# Minibinder design against a DUF3870 domain-containing protein

The starting design is an 83-residue helical minibinder that rests two helices against a DUF3870 domain-containing protein from Bacillota. Nothing here was tested in an assay: all structures and effects on binding are a model's predictions.

Target sequence (possibly one domain of the protein): MKTLIVAGHARLPGGMAAKSLYETITITAEVDRKYGVIIEASCTLATEHARTYFSSLLKGYSLQDGLEEPLEEIRTRYLGKAGNALESALKDLYKQYQQVNS

Starting design: SNDEKEEEALKIAAYKKAFNHLKARKEIADFLDKVGDNPSEKDAEKNMELHEKAVKKYNIYMKLAKEAGVDVREIYKEYMASQ

Computed backbone of the complex, before any changes:
């Protein structure tokens, strides 16, 4: 198989007055095995348009180059409350990717 | 198809690598403009470091462009248009 699925998770910041004190945001990425290139990504944002837009921000970045550019894309183009959680989830995803390729 | 999705992503990756290489070359040009005609020894060491960075980025770019089947002249044209 030419690709891998990797995932990362982070807690959403901010207080919800629900029974659960935590909500989790998840990022998944289909990554090319040879170059570490993100082919497609998704996340647990509420709308399909947001998830599709999110995928378009990450497509073509290589995890072998680290996260500086992907994180900057999120910081500059996602203005929602979940932005910090998306960054944290992407960092967690990168950690999982490094373990698979170590 | 999965093959088409991968090819599109690899093409996008090649464009990103090319942009990173060209940015590294611009960094050299900007540095040389700053130091002028009489570089110090530290300036020469920095210039060598910047060139090594640009060469590394070039090698990565050329390898991925070849794998993605992308014409490097088209990448250069798109970079110049985006400036």
């Amino acid at each position: 198989m030419k690709t891998l699925i990797v995932a990362g998770h982070a807690r959403l910041p901010g207080g919800m007055a629900a029974k659960s004190l935590y909500e989790t945001i998840t990022i998944t990425a289909e990554v090319d095995r040879k170059y570490g290139v993100i082919i497609e990504a998704s996340c647990t944002l509420a709308t399909e348009h947001a998830r599709t837009y999110f995928s378009s921000l990450l497509k073509g970045y290589s995890l072998q180059d680290g996260l500086e550019e992907p994180l900057e894309e999120i910081r500059t183009r996602y203005l929602g409350k979940a932005g910090n959680a998306l960054e944290s989830a992407l960092k967690d995803l990168y950690k999982q990717y490094q373990q698979v390729n170590s | 198809s999965n093959d088409e999705k991968e090819e599109e992503a690899l093409k996008i990756a090649a464009y990103k690598k090319a942009f990173n290489h060209l940015k590294a070359r611009k960094e050299i040009a900007d540095f040389l403009d700053k130091v002028g005609d009489n570089p110090s020894e530290k300036d020469a060491e920095k210039n060598m470091e910047l060139h090594e960075k640009a060469v590394k980025k070039y090698n990565i770019y050329m390898k991925l462009a070849k794998e993605a089947g992308v014409d490097v002249r088209e990448i250069y044209k798109e970079y110049m248009a985006s400036q």

On the binder's first helix, Glu6, Ala9, Leu10 and Ala13 cover the target's strand residues Val37 and Ile39, while Ile12 and Lys16 lie along its Lys59–Tyr61 loop. Binder residues Lys5, Glu8 and Lys17 form salt bridges with target Glu40, Lys59 and Asp65, respectively. From the second helix, Leu64 and Glu67 meet the target's Lys34–Tyr35 loop.

1. L10Y+K16V is predicted to bind far more weakly than the start. Leu10 had touched target Val37, and Lys16 target Gly60 and Tyr61, but the model can no longer place the binder reliably. Tyrosine may crowd the strand, or valine may be too short to reach the loop.

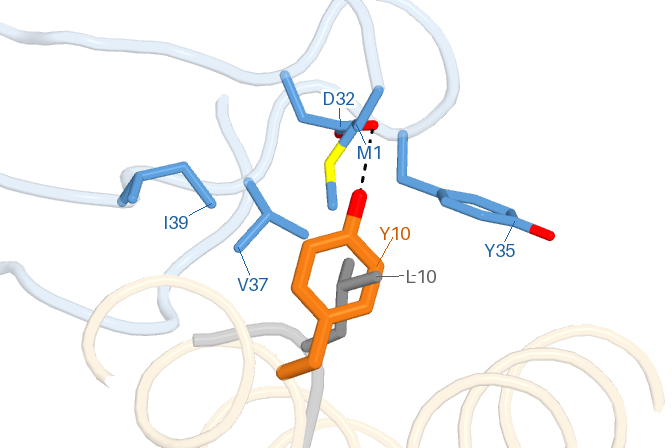
L10Y near target Tyr35, Val37 and Ile39, with the old side chain gray, the new one orange and target residues blue. The close-ups each come from a single predicted structure, whose polar contacts are dashed; the description keeps to bonds found in a majority of the models.

2. For K5R+E67D, the predicted effect is positive, and both substitutions are carried forward. Arg5 keeps the salt bridge to target Glu40, adds one to Glu30 and leans on Ile39. Asp67 preserves the contacts with target Lys34 and Tyr35. Arginine's broad charged tip, able to span neighboring acids, is the likelier contributor, though it is not tested alone.

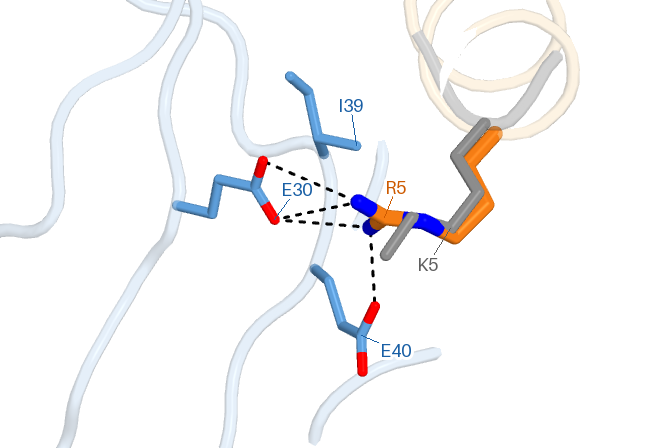
K5R beside target Glu30, Ile39 and Glu40.

3. A9M+A13M has a large negative predicted effect. Binder Ala9 had nestled against target Ile39 and Lys59, and Ala13 against Val37 and Gly60. With methionines there, no dependable binding arrangement emerges, which suggests that the helix sits too close for long side chains.

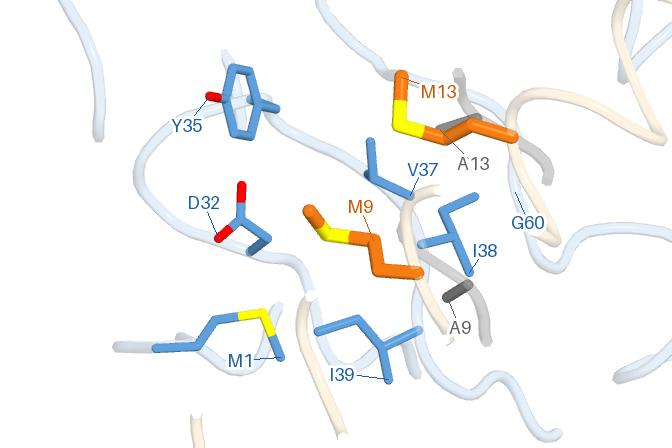
A9M and A13M among target Val37, Ile39 and Gly60.

4. With A9Q+K23A, predicted binding is much weaker, and the binder's placement is uncertain. Binder Lys23 had no stable contact to lose, so suspicion falls on Gln9, which brings a larger, polar group into the space beside target Ile39.

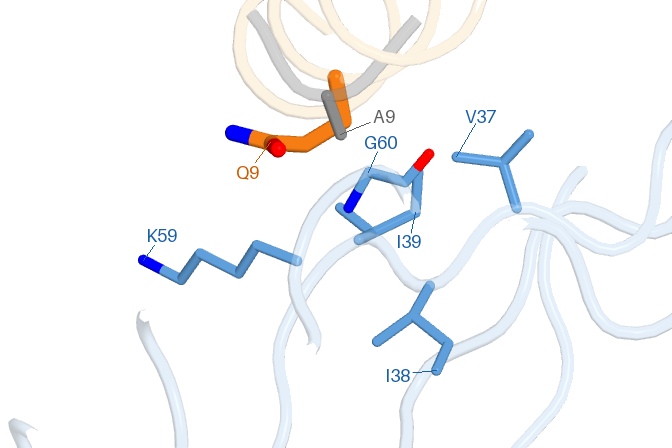
A9Q near target Ile39 and Lys59.

5. L10V+I12F+A13G+K23M is also predicted to bind far more weakly, with no trustworthy model of the complex. Valine and glycine offer less surface to target Val37 and favor helices less, while phenylalanine adds bulk where Ile12 met target Lys59 and Gly60. Any of these could be responsible.

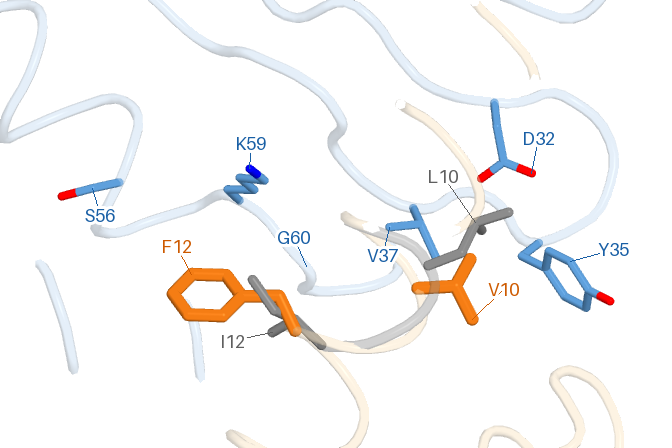
L10V and I12F with target Val37, Lys59 and Gly60.

6. The predicted effect of K17P+L64P is strongly negative. Lys17 had paired with target Asp65 and Leu64 had rested on target Tyr35, and the binder now finds no clear position. Proline lacks the backbone hydrogen that a helix needs, so both helices are probably disrupted.

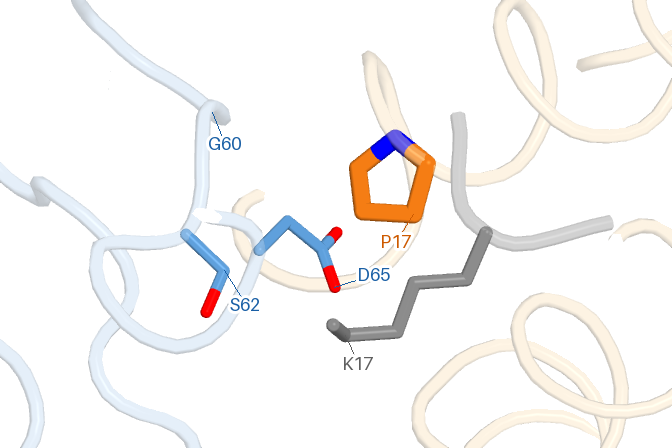
K17P near target Gly60, Ser62 and Asp65.

7. E6I+K17H is predicted to bind far more tightly and becomes the best design so far. Glu6 had held a negative charge close to target Asp32, whereas Ile6 is uncharged and touches target Lys2, Thr3 and Ile39. His17 trades the salt bridge for hydrogen bonds to target Asp65 and the Ser62 backbone, and binder Lys16 gains bonds to the backbone of target Leu57 and Lys59. Relief of the repulsion is a plausible cause, but the substitutions are not separated.

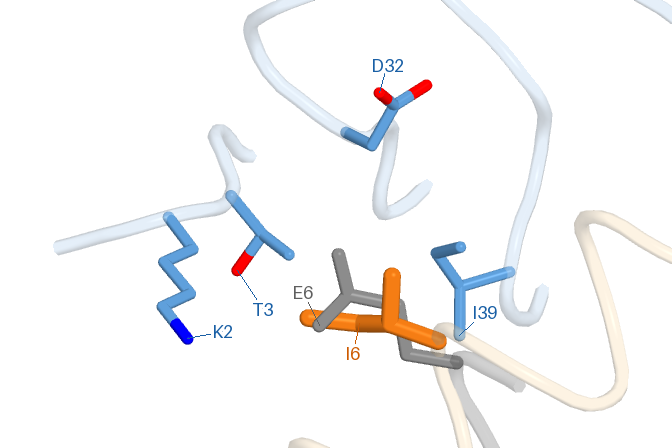
E6I among target Lys2, Thr3, Asp32 and Ile39.

8. A9L+H17N+K56E carries a large negative predicted effect. Leu9 reaches target Lys59 as well as Ile39, but binder Arg5 loses target Glu30 and Ile39, as though the larger side chain displaced the helix. Asn17 still touches target Asp65 without histidine's hydrogen bonds, and Glu56 gives up a marginal contact with target Gln64 and Asp65.

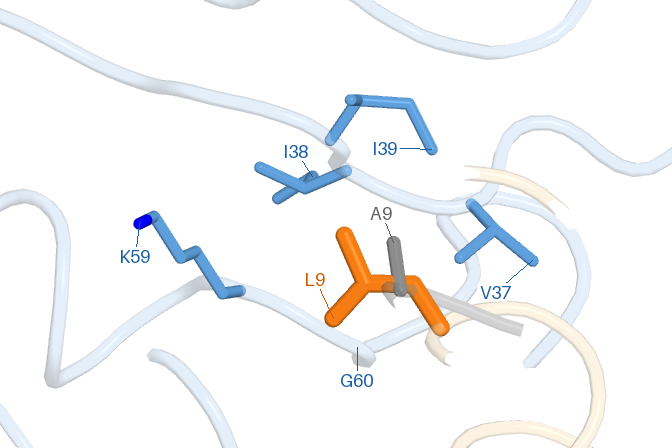
A9L beside target Val37, Ile39 and Lys59.

9. Predicted binding is far weaker with L10K+K57M. Leu10 had lain against target Tyr35 and Val37, while Lys10 only grazes Asp32 and Val37. Met57 forfeits the salt bridges to target Asp65, Glu68 and Glu69. The design seems to pay for both adding charge at a nonpolar patch and removing it at an acidic one.

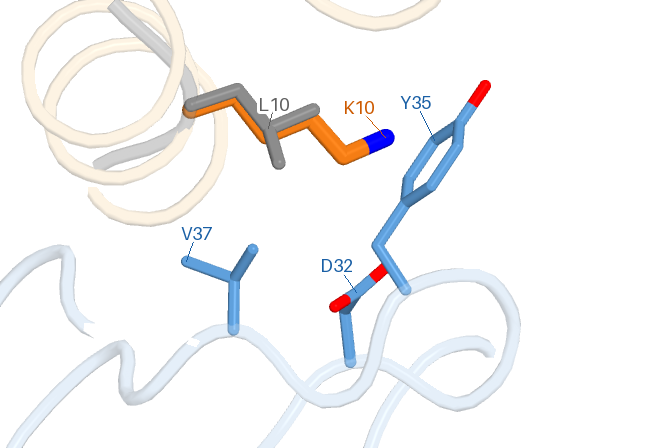
L10K near target Asp32, Tyr35 and Val37.

10. I6L+A9L is predicted to bind more weakly. Leu6 touches target Met1 instead of Lys2, Thr3 and Ile39. Leu9 adds contact with target Val37 and Lys59, but the binder's Asp3 and Glu8 lose their salt bridges to target Lys2 and Lys59. A wider contact at one position may come at its neighbors' expense.

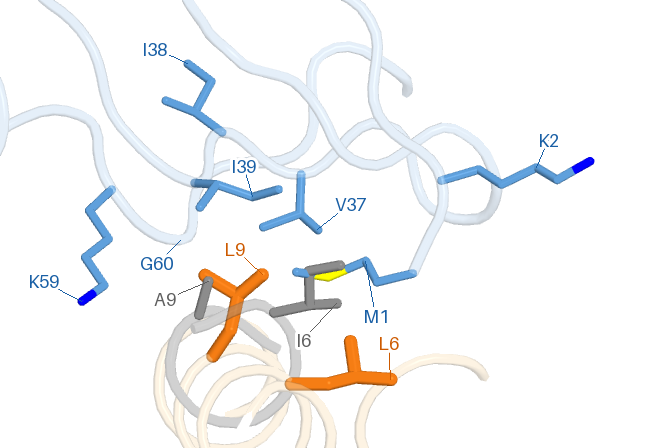
A9L and I6L with target Met1, Lys2, Val37, Ile39 and Lys59.

11. I12V+N20Q+I60W leaves predicted binding about unchanged and is not kept. Val12 stays against target Lys59, and Gln20 against target Glu69. Trp60 extends beyond target Asp65 to Tyr35, Ser62 and Gln64, but binder His17 loses its hold on Ser62, so gains and losses may cancel.

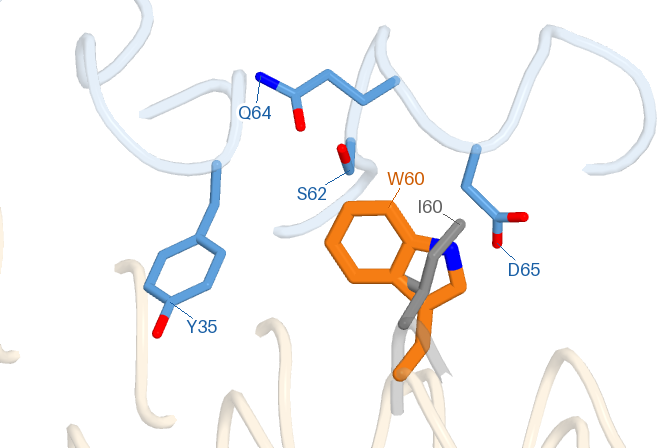
I60W among target Tyr35, Ser62, Gln64 and Asp65.

12. For I6K+A9V+K57L+D67L, the predicted effect is large and negative, and no convincing complex forms. Charge and a branched side chain arrive beside target Ile39, while the leucines cannot make the former salt bridges to the target's Asp65 region and Lys34. The blame cannot be divided among them.

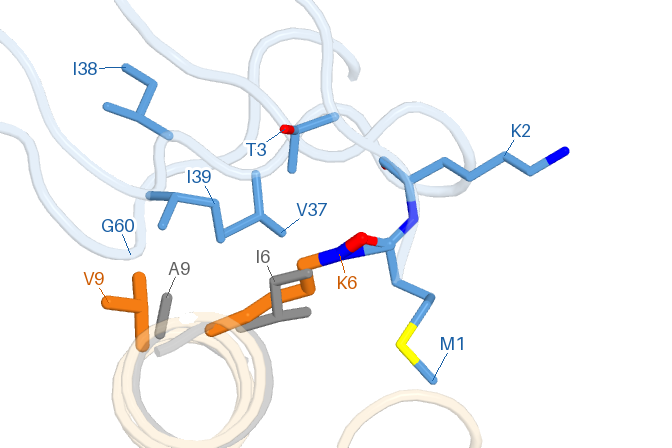
I6K and A9V near target Lys2, Thr3, Val37 and Ile39.

13. D3E+N47G+I60L is predicted to bind more tightly, and all three are carried forward. Leu60 touches target Asp65 as isoleucine did, Glu3 drops the salt bridge to target Lys2, and position 47 has no lasting target contact either way. Binder Lys57 and Lys63 newly rest on target Asp65 and Tyr35, but the contacts do not clearly explain the gain.

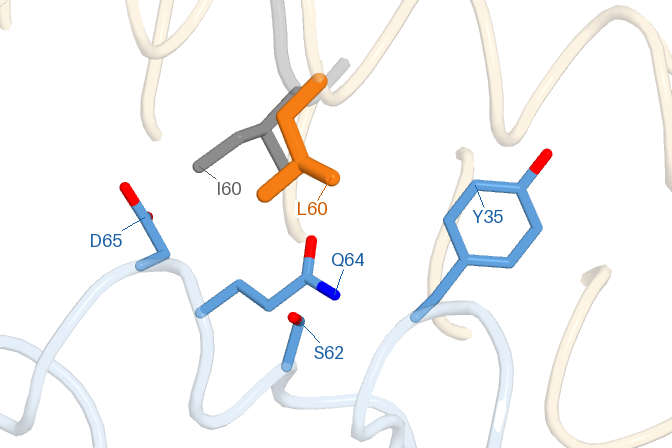
I60L beside target Tyr35, Ser62, Gln64 and Asp65.

14. R5N+K16L+K57N+D67Y is predicted to bind much more weakly, and where it would sit is unclear. The replaced residues had made salt bridges to target Glu30, Glu40, Asp65, Glu69 and Lys34, plus hydrogen bonds to the backbone of target Leu57 and Lys59. Neutralizing them together probably removes too many anchors.

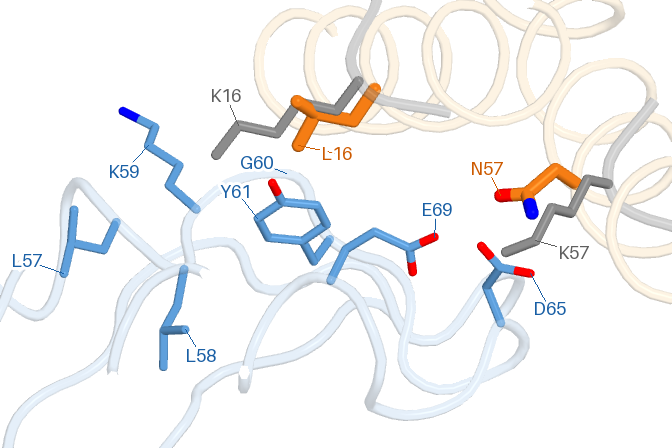
K16L and K57N, laid onto the earlier design's pose, with target Leu57 to Tyr61, Asp65 and Glu69.

15. H17L+A18G+I28T+K63A has a positive predicted effect and becomes the best design so far. Leu17 touches only target Asp65, so histidine's hydrogen bonds appear dispensable. Ala63 stays against target Tyr35 and adds a hydrogen bond through its own backbone, while binder Asn20 bonds to target Glu69 and Leu60 reaches target Gln64. Gly18 and Thr28 have no persistent target contacts. The second helix may be seated better, though no single substitution can be credited.

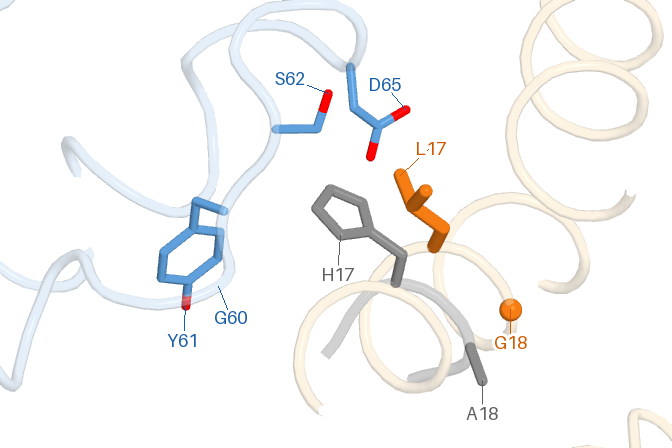
H17L and A18G near target Gly60, Tyr61, Ser62 and Asp65.

16. With I12S+L64Y, the predicted effect is roughly neutral, and neither is kept. Ser12 hydrogen-bonds to target Lys59, and Tyr64 spreads from target Tyr35 to Met1, Asp32 and Val37. The binder shifts, however, and its Arg5 and Ile6 leave target Ile39, perhaps offsetting the new contacts.

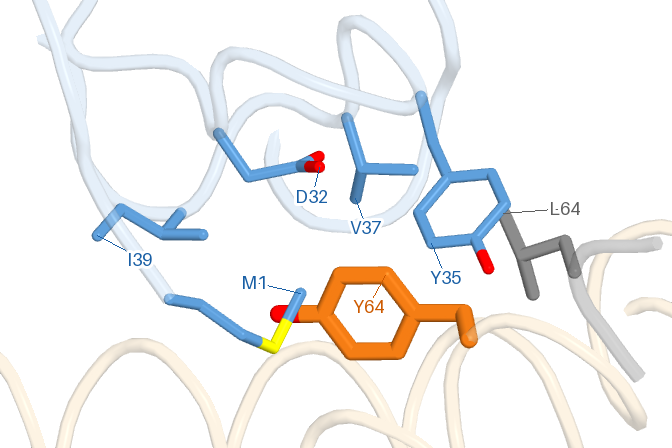
L64Y among target Met1, Asp32, Tyr35, Val37 and Ile39.

The best overall is design 15, which carries D3E+K5R+E6I+H17L+A18G+I28T+N47G+I60L+K63A+E67D. It is predicted to bind far more tightly than the start, with a confidently modelled interface in which binder Glu3 now pairs with target Lys2.

Final design: SNEERIEEALKIAAYKLGFNHLKARKETADFLDKVGDNPSEKDAEKGMELHEKAVKKYNLYMALAKDAGVDVREIYKEYMASQ

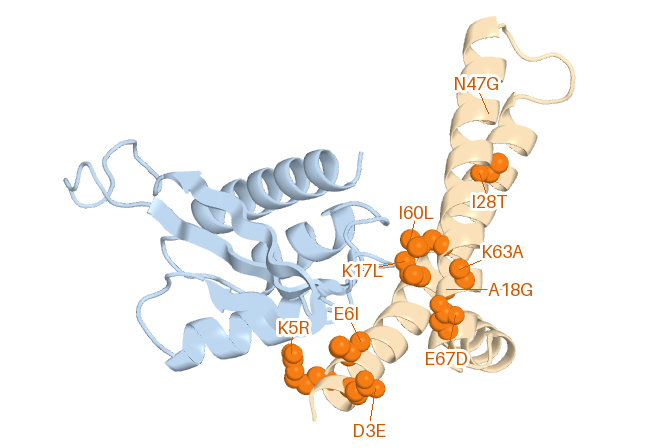
The final complex, with the target pale blue, the binder pale orange and side chains that differ from the start as orange spheres.

The predictions favor a close, nonpolar fit over target Val37 and Ile39, made by isoleucine at binder position 6, leucine at 10 and alanine at 9 and 13. Every design that enlarges Ala9 or replaces Leu10 is predicted to bind more weakly, although each carries other substitutions too.

Around this center, they favor complementary charges: binder Arg5 for target Glu30 and Glu40, Glu8 for Lys59, Lys57 for Asp65 and an acid at 67 for Lys34. Binder Lys16 is best left along target Gly60 and Tyr61. Binder Ala63 and Leu64 suit target Tyr35, and leucines at 17 and 60 sit well beside target Asp65.

The models argue against proline in the helices, an acid near target Asp32, charge over the nonpolar patch and loss of the flanking salt bridges. Aromatic side chains at binder positions 60 and 64 touch more of the target, but the designs carrying them show no predicted gain.